The starting design is a 92-residue helical minibinder that lays its second helix across a bacterial HTH hxlR-type domain-containing protein, with its first and third helices adding contacts.

Target: MTNVTRKTPRIPEGGAVREVLDRIGDKWSLLVIGTLRDGPMRFGALEAAVEGISQRMLTLTLKHLVVDGLVDRTAYAEVPPRVEYELTELGRTLLPLVISLAQWAMAHREEINANRTSR

Starting design: MKKEKEERLEELKKELEKLSDEFFKEKKEIFKEDFTEDPDYRQWILETIYDQAYDHLSEYLKKKGVSEEEIKKILYEVYKEYEDKWKKYFEE

In silico complex, binder last:
Amino acid sequence: MTNVTRKTPRIPEGGAVREVLDRIGDKWSLLVIGTLRDGPMRFGALEAAVEGISQRMLTLTLKHLVVDGLVDRTAYAEVPPRVEYELTELGRTLLPLVISLAQWAMAHREEINANRTSR
Amino acid sequence: MKKEKEERLEELKKELEKLSDEFFKEKKEIFKEDFTEDPDYRQWILETIYDQAYDHLSEYLKKKGVSEEEIKKILYEVYKEYEDKWKKYFEE
């Protein structure tokens, strides 16, 4: 954690990486992005699909993703109102990375757990 | 034009008003600290609650055997009728 930023030889490259990780480095952002892989979803469907997230946390997470241009929020001018969330073109470019991280985690979780319990 | 249909619709709308009032009171409690800050964030939360209300009221109507097509029609009328009431729940 503390050592990554202190000895990065290419500071501009390290700074850009850090900025992105500050935006997507939390589990809720990554889980929401992964959950939106199949198209637009409403808040209730997202809440059900992202196990353990609270309504306040999902609201904050979606707001940050929308502000950063990774998720589109569409509030349809209908009665009753309907709101949908969908990955932007930029957000979709992030999907392969999220999926790769999930695959890595699934492949190595037992080894990680074993190391933790043996040290 | 069936009188029985009009009476059932009126009964459902009355029950939906009661359910929505309870729903919005609950959501106000959940988000109470968020409603005193940023007006844009408050609006974001209100829109989210309205969307959740649609799901909540739709679920009730599904349990009563109302078709998907009629659910949309009924909730359109309910939202038009009570929209201002619900907005004021979170203003004062």

Binder helix 1 meets target Gln55 and Arg56, helix 2 reaches from target Lys63 past Arg73 to Arg42, and helix 3 rests against the target's Val79–Pro81 loop. All structures and outcomes here are computed predictions, untested by experiment.

## Design 1

Do the binder mutations Asp34Glu and Tyr41Leu leave affinity intact?

Prediction: Yes, roughly, and the starting design is retained. Glu34 keeps the salt bridge to target Arg56. Leu41 only grazes target Lys63 and gives up tyrosine's contacts with Thr59 and Leu60, so the contacts do not explain the tie.

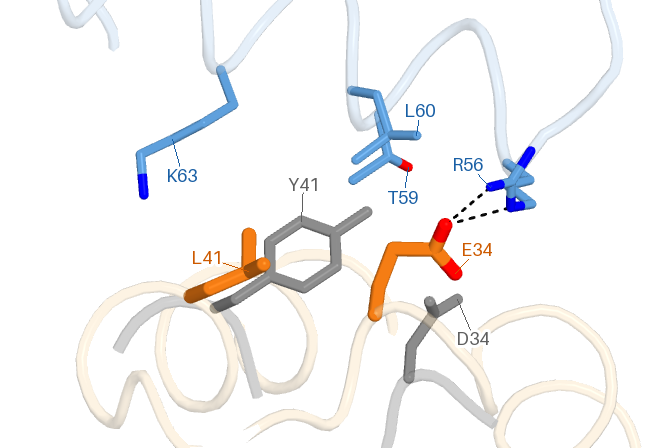
Tyr41Leu and Asp34Glu (old side chains gray, new orange) with target Arg56, Thr59, Leu60 and Lys63 (blue). Only one of the repeated predictions is pictured each time, with dashes for its possible hydrogen bonds; the text follows the consensus of the predictions, so the two can differ.

## Design 2

Consider Lys27Tyr. Does it raise, lower or preserve binding?

Prediction: It lowers it. This helix 1 position trades a hydrogen bond with target Gln55 for one with Thr59. Binder Phe31 leaves target Gln55 and Arg56, and binder Asp34 loses its salt bridge, suggesting that the ring displaces the helix.

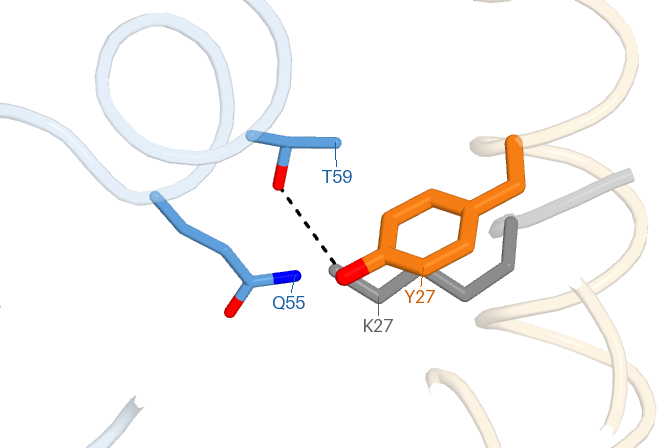
Lys27Tyr near target Gln55 and Thr59, with the old binder overlaid on the new pose.

## Design 3

True or false: relative to the starting design, Tyr79Asp would favor binding.

Prediction: False; it would disfavor binding. The helix 3 tyrosine lies against target Val79, Pro80 and Pro81, whereas aspartate finds no lasting contact. A short, charged side chain seems a poor match for this nonpolar loop.

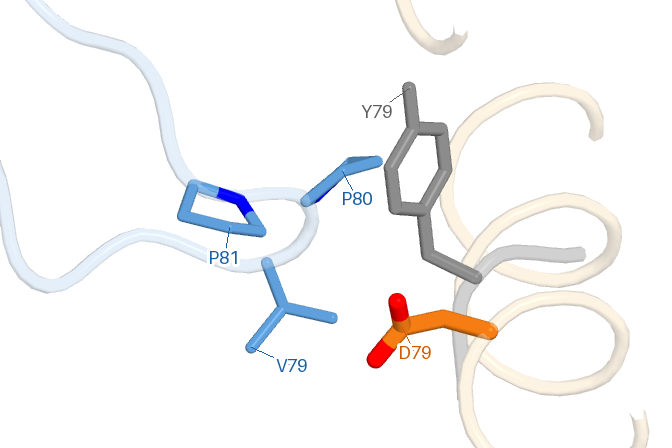
Tyr79Asp beside target Val79, Pro80 and Pro81.

## Design 4

True or false: Gln52Asp weakens binding.

Prediction: False, binding strengthens, making this the best design so far. On helix 2, Asp52 still touches target Phe43, but loses the hydrogen bond to Gln55 and sits near the like charge of target Glu47. These contacts do not explain the gain. Asp52 is carried forward.

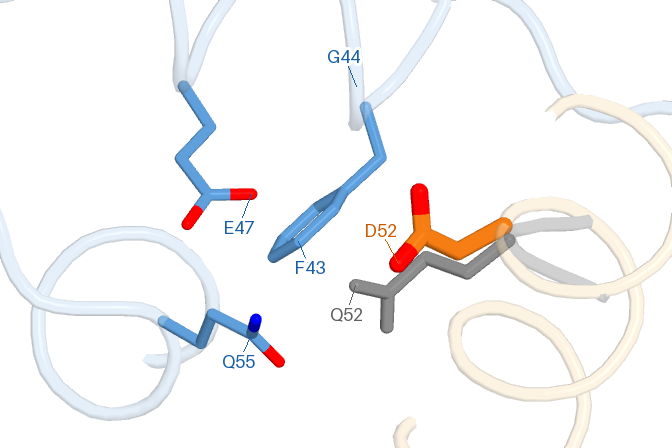
Gln52Asp among target Phe43, Glu47 and Gln55.

## Design 5

Do Trp44Tyr and Tyr79Phe leave affinity intact?

Prediction: No, affinity drops. Tyr44, on helix 2, gains a hydrogen bond to the backbone of target Lys63 but loses Val66. Binder Phe79 keeps only Pro80 of the target loop. Reduced nonpolar contact at either site could be responsible.

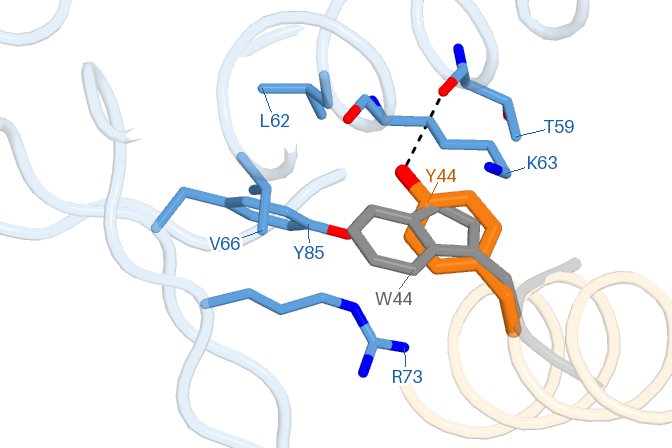
Trp44Tyr with target Lys63, Val66 and Arg73.

## Design 6

Consider Asp51Asn. Does it raise, lower or preserve binding?

Prediction: It lowers it sharply. This helix 2 residue still bonds to the backbone of target Val83, but its salt bridge with Arg42 becomes a plain hydrogen bond. Since the two side chains are similar in size, the missing charge is the likely cause.

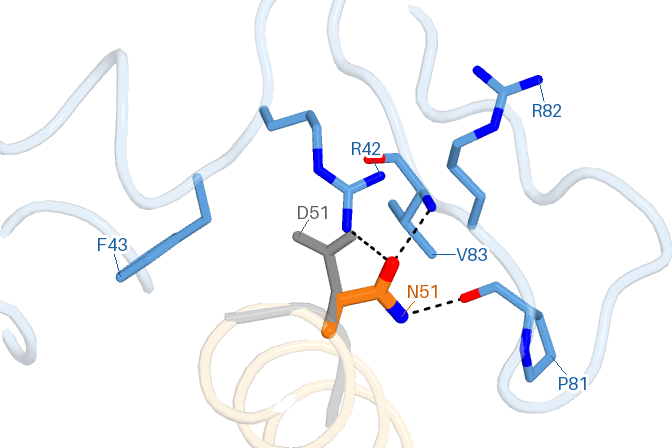
Asp51Asn with target Arg42, Pro81 and Val83.

## Design 7

True or false: relative to the best design so far, Tyr41His, Glu47Ser and Thr48Asp together would favor binding.

Prediction: False; they would strongly disfavor it. On helix 2, His41 replaces packing against target Thr59 and Lys63 with a hydrogen bond to the lysine. Ser47 loses the salt bridge to target Arg73; Asp48 forms one, but brings charge against nonpolar target Phe43. Any of these may contribute.

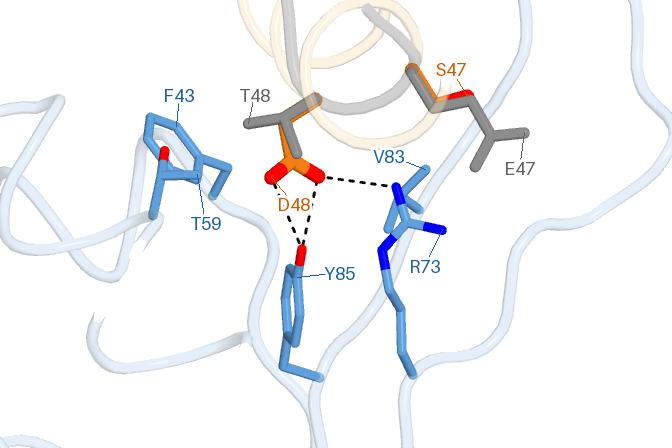
Thr48Asp and Glu47Ser near target Phe43, Arg73 and Tyr85.

## Design 8

True or false: Tyr41Gln alone weakens binding.

Prediction: True. Glutamine hydrogen-bonds to target Lys63, but the ring's contact with Thr59 and Lys63 disappears. As leucine is tolerated in Design 1, nonpolar character may matter more here than a polar bond.

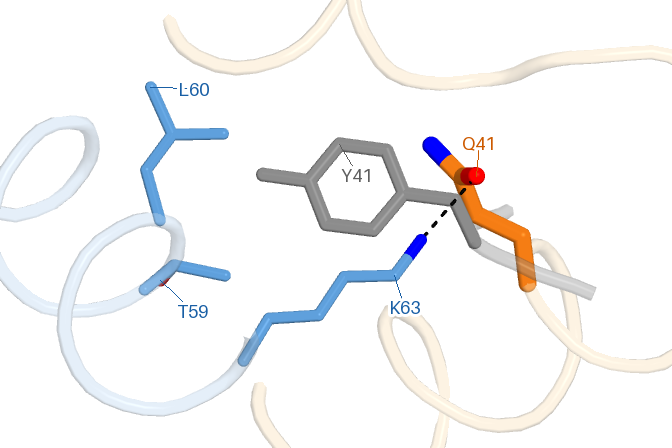
Tyr41Gln facing target Thr59, Leu60 and Lys63.

## Design 9

Does Thr48Asn leave affinity intact?

Prediction: No, it falls. Asparagine stays against target Phe43 and adds hydrogen bonds to Arg73 and Tyr85, while binder Asp51 loses its packing against target Val83. Threonine's methyl group may suit the phenylalanine ring better than an amide does.

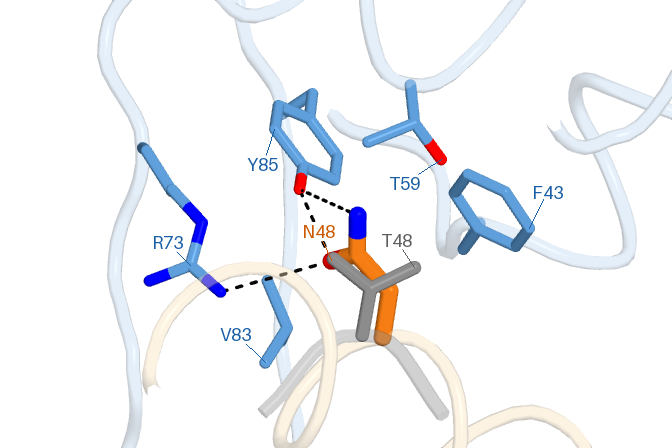
Thr48Asn with target Phe43, Arg73 and Tyr85.

## Design 10

Consider Asp34Phe with Asp51Glu. Do they raise, lower or preserve binding?

Prediction: They lower it greatly. Phe34 touches target Arg56 and Leu60 but cannot form a salt bridge. Glu51 keeps its bridge to target Arg42, yet its extra length may disturb binder Asp52, which leaves target Phe43. The two effects cannot be separated.

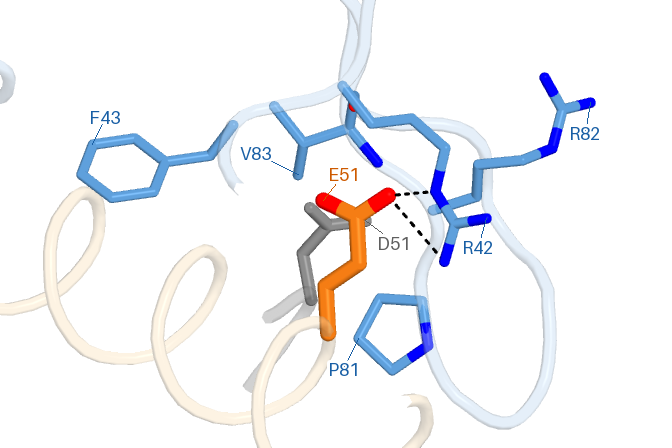
Asp51Glu with target Arg42, Phe43 and Val83.

## Design 11

True or false: Asp34Glu with Trp44Glu would improve on the best design so far.

Prediction: False; binding would weaken. Glu34 retains the salt bridge to target Arg56. Glu44 stays by target Arg73 but loses Lys63 and Val66. Since Asp34Glu is tolerated in Design 1, removing tryptophan's broad ring is the likelier cause.

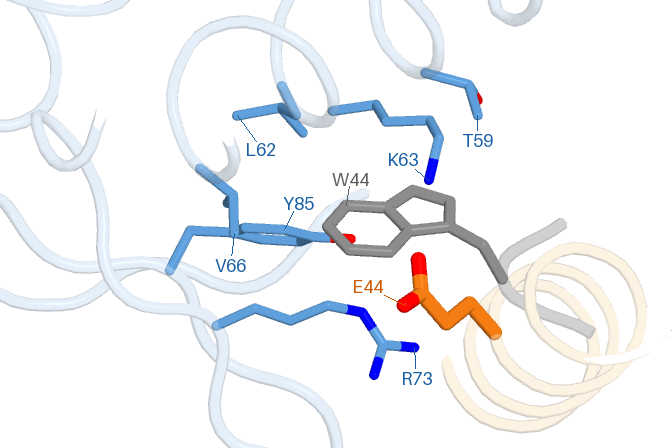
Trp44Glu beside target Lys63, Val66 and Arg73.

## Design 12

True or false: Phe31Tyr with Tyr54Phe makes a weaker binder.

Prediction: False, it makes a stronger one, and both mutations join the best design so far. Tyr31 adds hydrogen bonds from helix 1 to target Thr59 and the Gln55 backbone. Phe54, on helix 2, rests against target Pro80 as before. The new hydroxyl plausibly explains the gain, though neither mutation is tested alone.

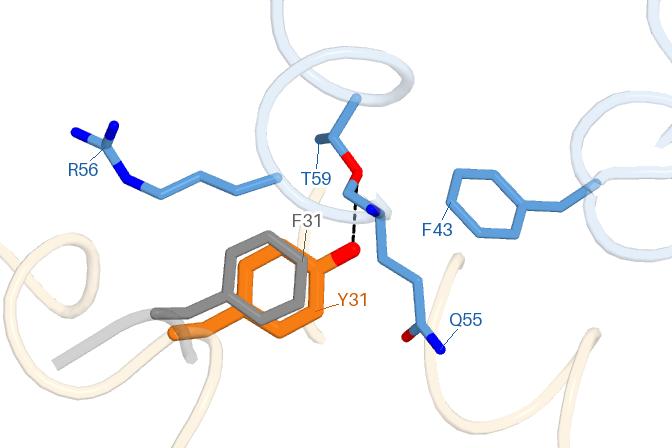
Phe31Tyr with target Gln55, Arg56 and Thr59.

## Design 13

Do Tyr31Ile and Tyr41Val leave affinity intact?

Prediction: No, it drops steeply. Ile31 loses hold of target Gln55 and Thr59, and Val41 scarcely reaches target Lys63. These branched side chains are probably too short to replace the rings.

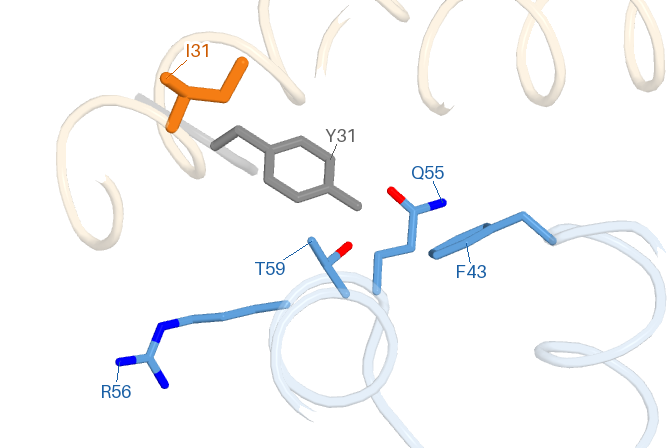
Tyr31Ile near target Gln55, Arg56 and Thr59.

## Design 14

Consider Tyr31Asn, Asp34Tyr and Thr48Val. Do they raise, lower or preserve binding?

Prediction: They lower it severely. The binder cannot be placed reliably, so its new contacts are unknown. The replaced residues engage target Gln55, Thr59, Arg56 and Phe43, and disturbing them together may remove too much support.

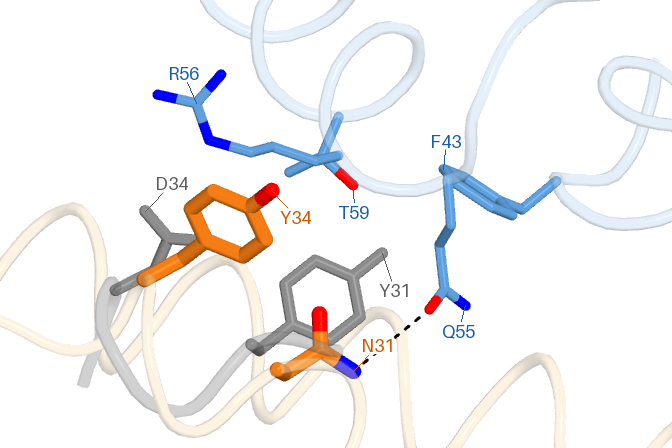
Tyr31Asn and Asp34Tyr with target Gln55, Arg56 and Thr59.

## Design 15

True or false: relative to the best design so far, Asp40Glu, Leu57Phe and Glu81Ile would favor binding.

Prediction: True, and all three are carried forward. Binder positions 40 and 57 on helix 2 and 81 on helix 3 make no lasting target contact before or after. An effect on the binder's own fold is possible, but the contacts offer no explanation.

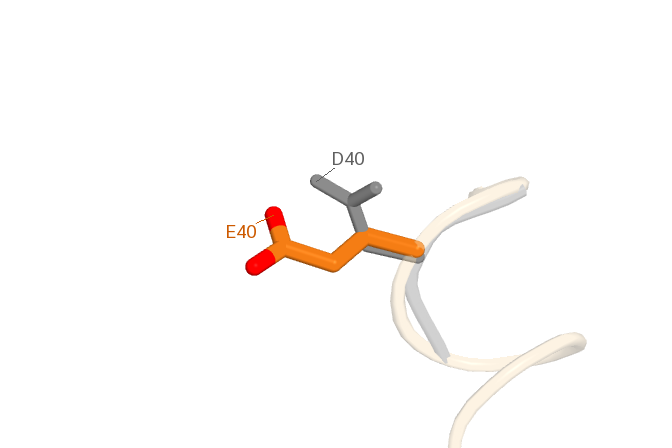
Asp40Glu, with no target residue close enough to draw.

## Design 16

True or false: Ile30Lys, Tyr41Trp and Asp55Trp together weaken binding.

Prediction: True, by a wide margin. On helix 1, Lys30 gives up most of isoleucine's contact with target Gln55 and Arg56. Trp41 adds target Thr59 and Leu60, while Trp55, on helix 2, adds target Gly44 and Ala45 but forfeits a salt bridge to Arg42. The added surface apparently cannot repay the losses.

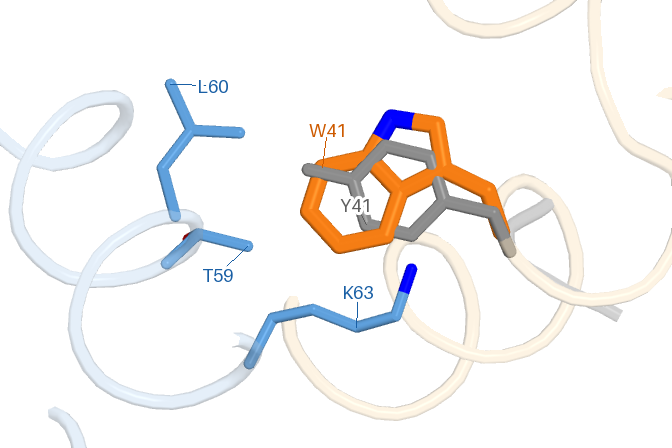
Tyr41Trp facing target Thr59, Leu60 and Lys63.

## Design 17

Do Lys27His, Asp34Ala and Asp55Asn leave affinity intact?

Prediction: No, it drops. His27 keeps the hydrogen bond to target Gln55, but Ala34 and Asn55 lose the salt bridges to target Arg56 and Arg42. New bridges from binder Glu37 and Asp38 to target Arg56 and Lys63 seem insufficient compensation.

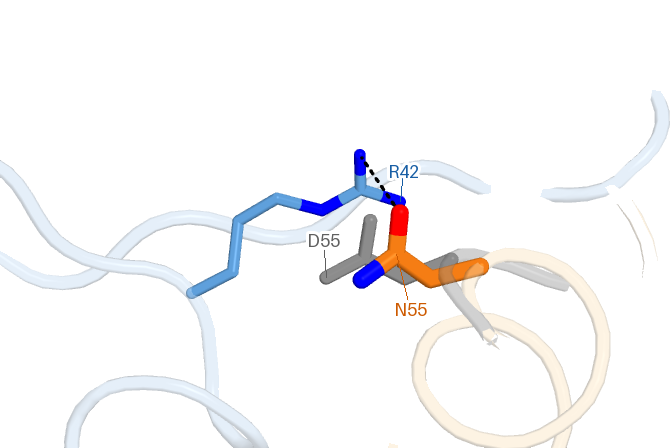
Asp55Asn beside target Arg42.

## What the predictions favor

The best design overall is Design 15, carrying Phe31Tyr, Asp40Glu, Gln52Asp, Tyr54Phe, Leu57Phe and Glu81Ile. It is predicted to be far better than the start, with a confidently modelled interface.

Final design: MKKEKEERLEELKKELEKLSDEFFKEKKEIYKEDFTEDPEYRQWILETIYDDAFDHFSEYLKKKGVSEEEIKKILYEVYKIYEDKWKKYFEE

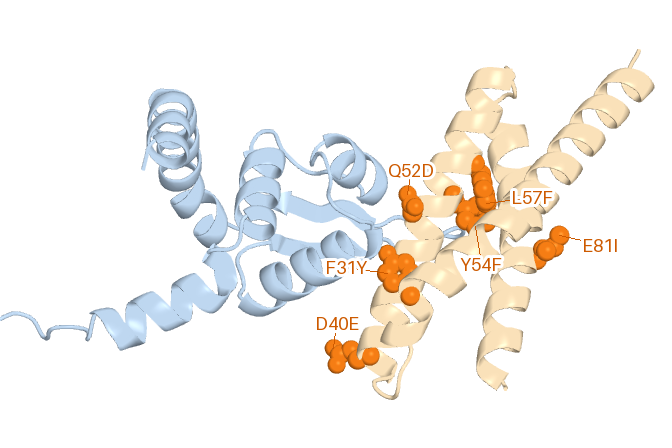
The final complex, with the target pale blue, the binder pale orange and mutated side chains as orange spheres.

The predictions favor acidic binder residues facing the target's arginines: Asp51 and Asp55 at Arg42, Asp34 at Arg56, and Glu47 at Arg73. Only for Asp51 is the charge tested alone. They also favor aromatic binder residues: Trp44 against target Lys63 and Val66, Tyr41 against Lys63, Tyr79 on the proline-rich loop, and Tyr31 hydrogen-bonding to target Gln55 and Thr59. Beside target Phe43, they prefer the binder's small Thr48 and Asp52.

They generally disfavor neutralizing those acids, replacing the rings with short or polar side chains, and putting tyrosine at binder position 27. Extra hydrogen bonds or wider contact do not by themselves ensure better predicted binding.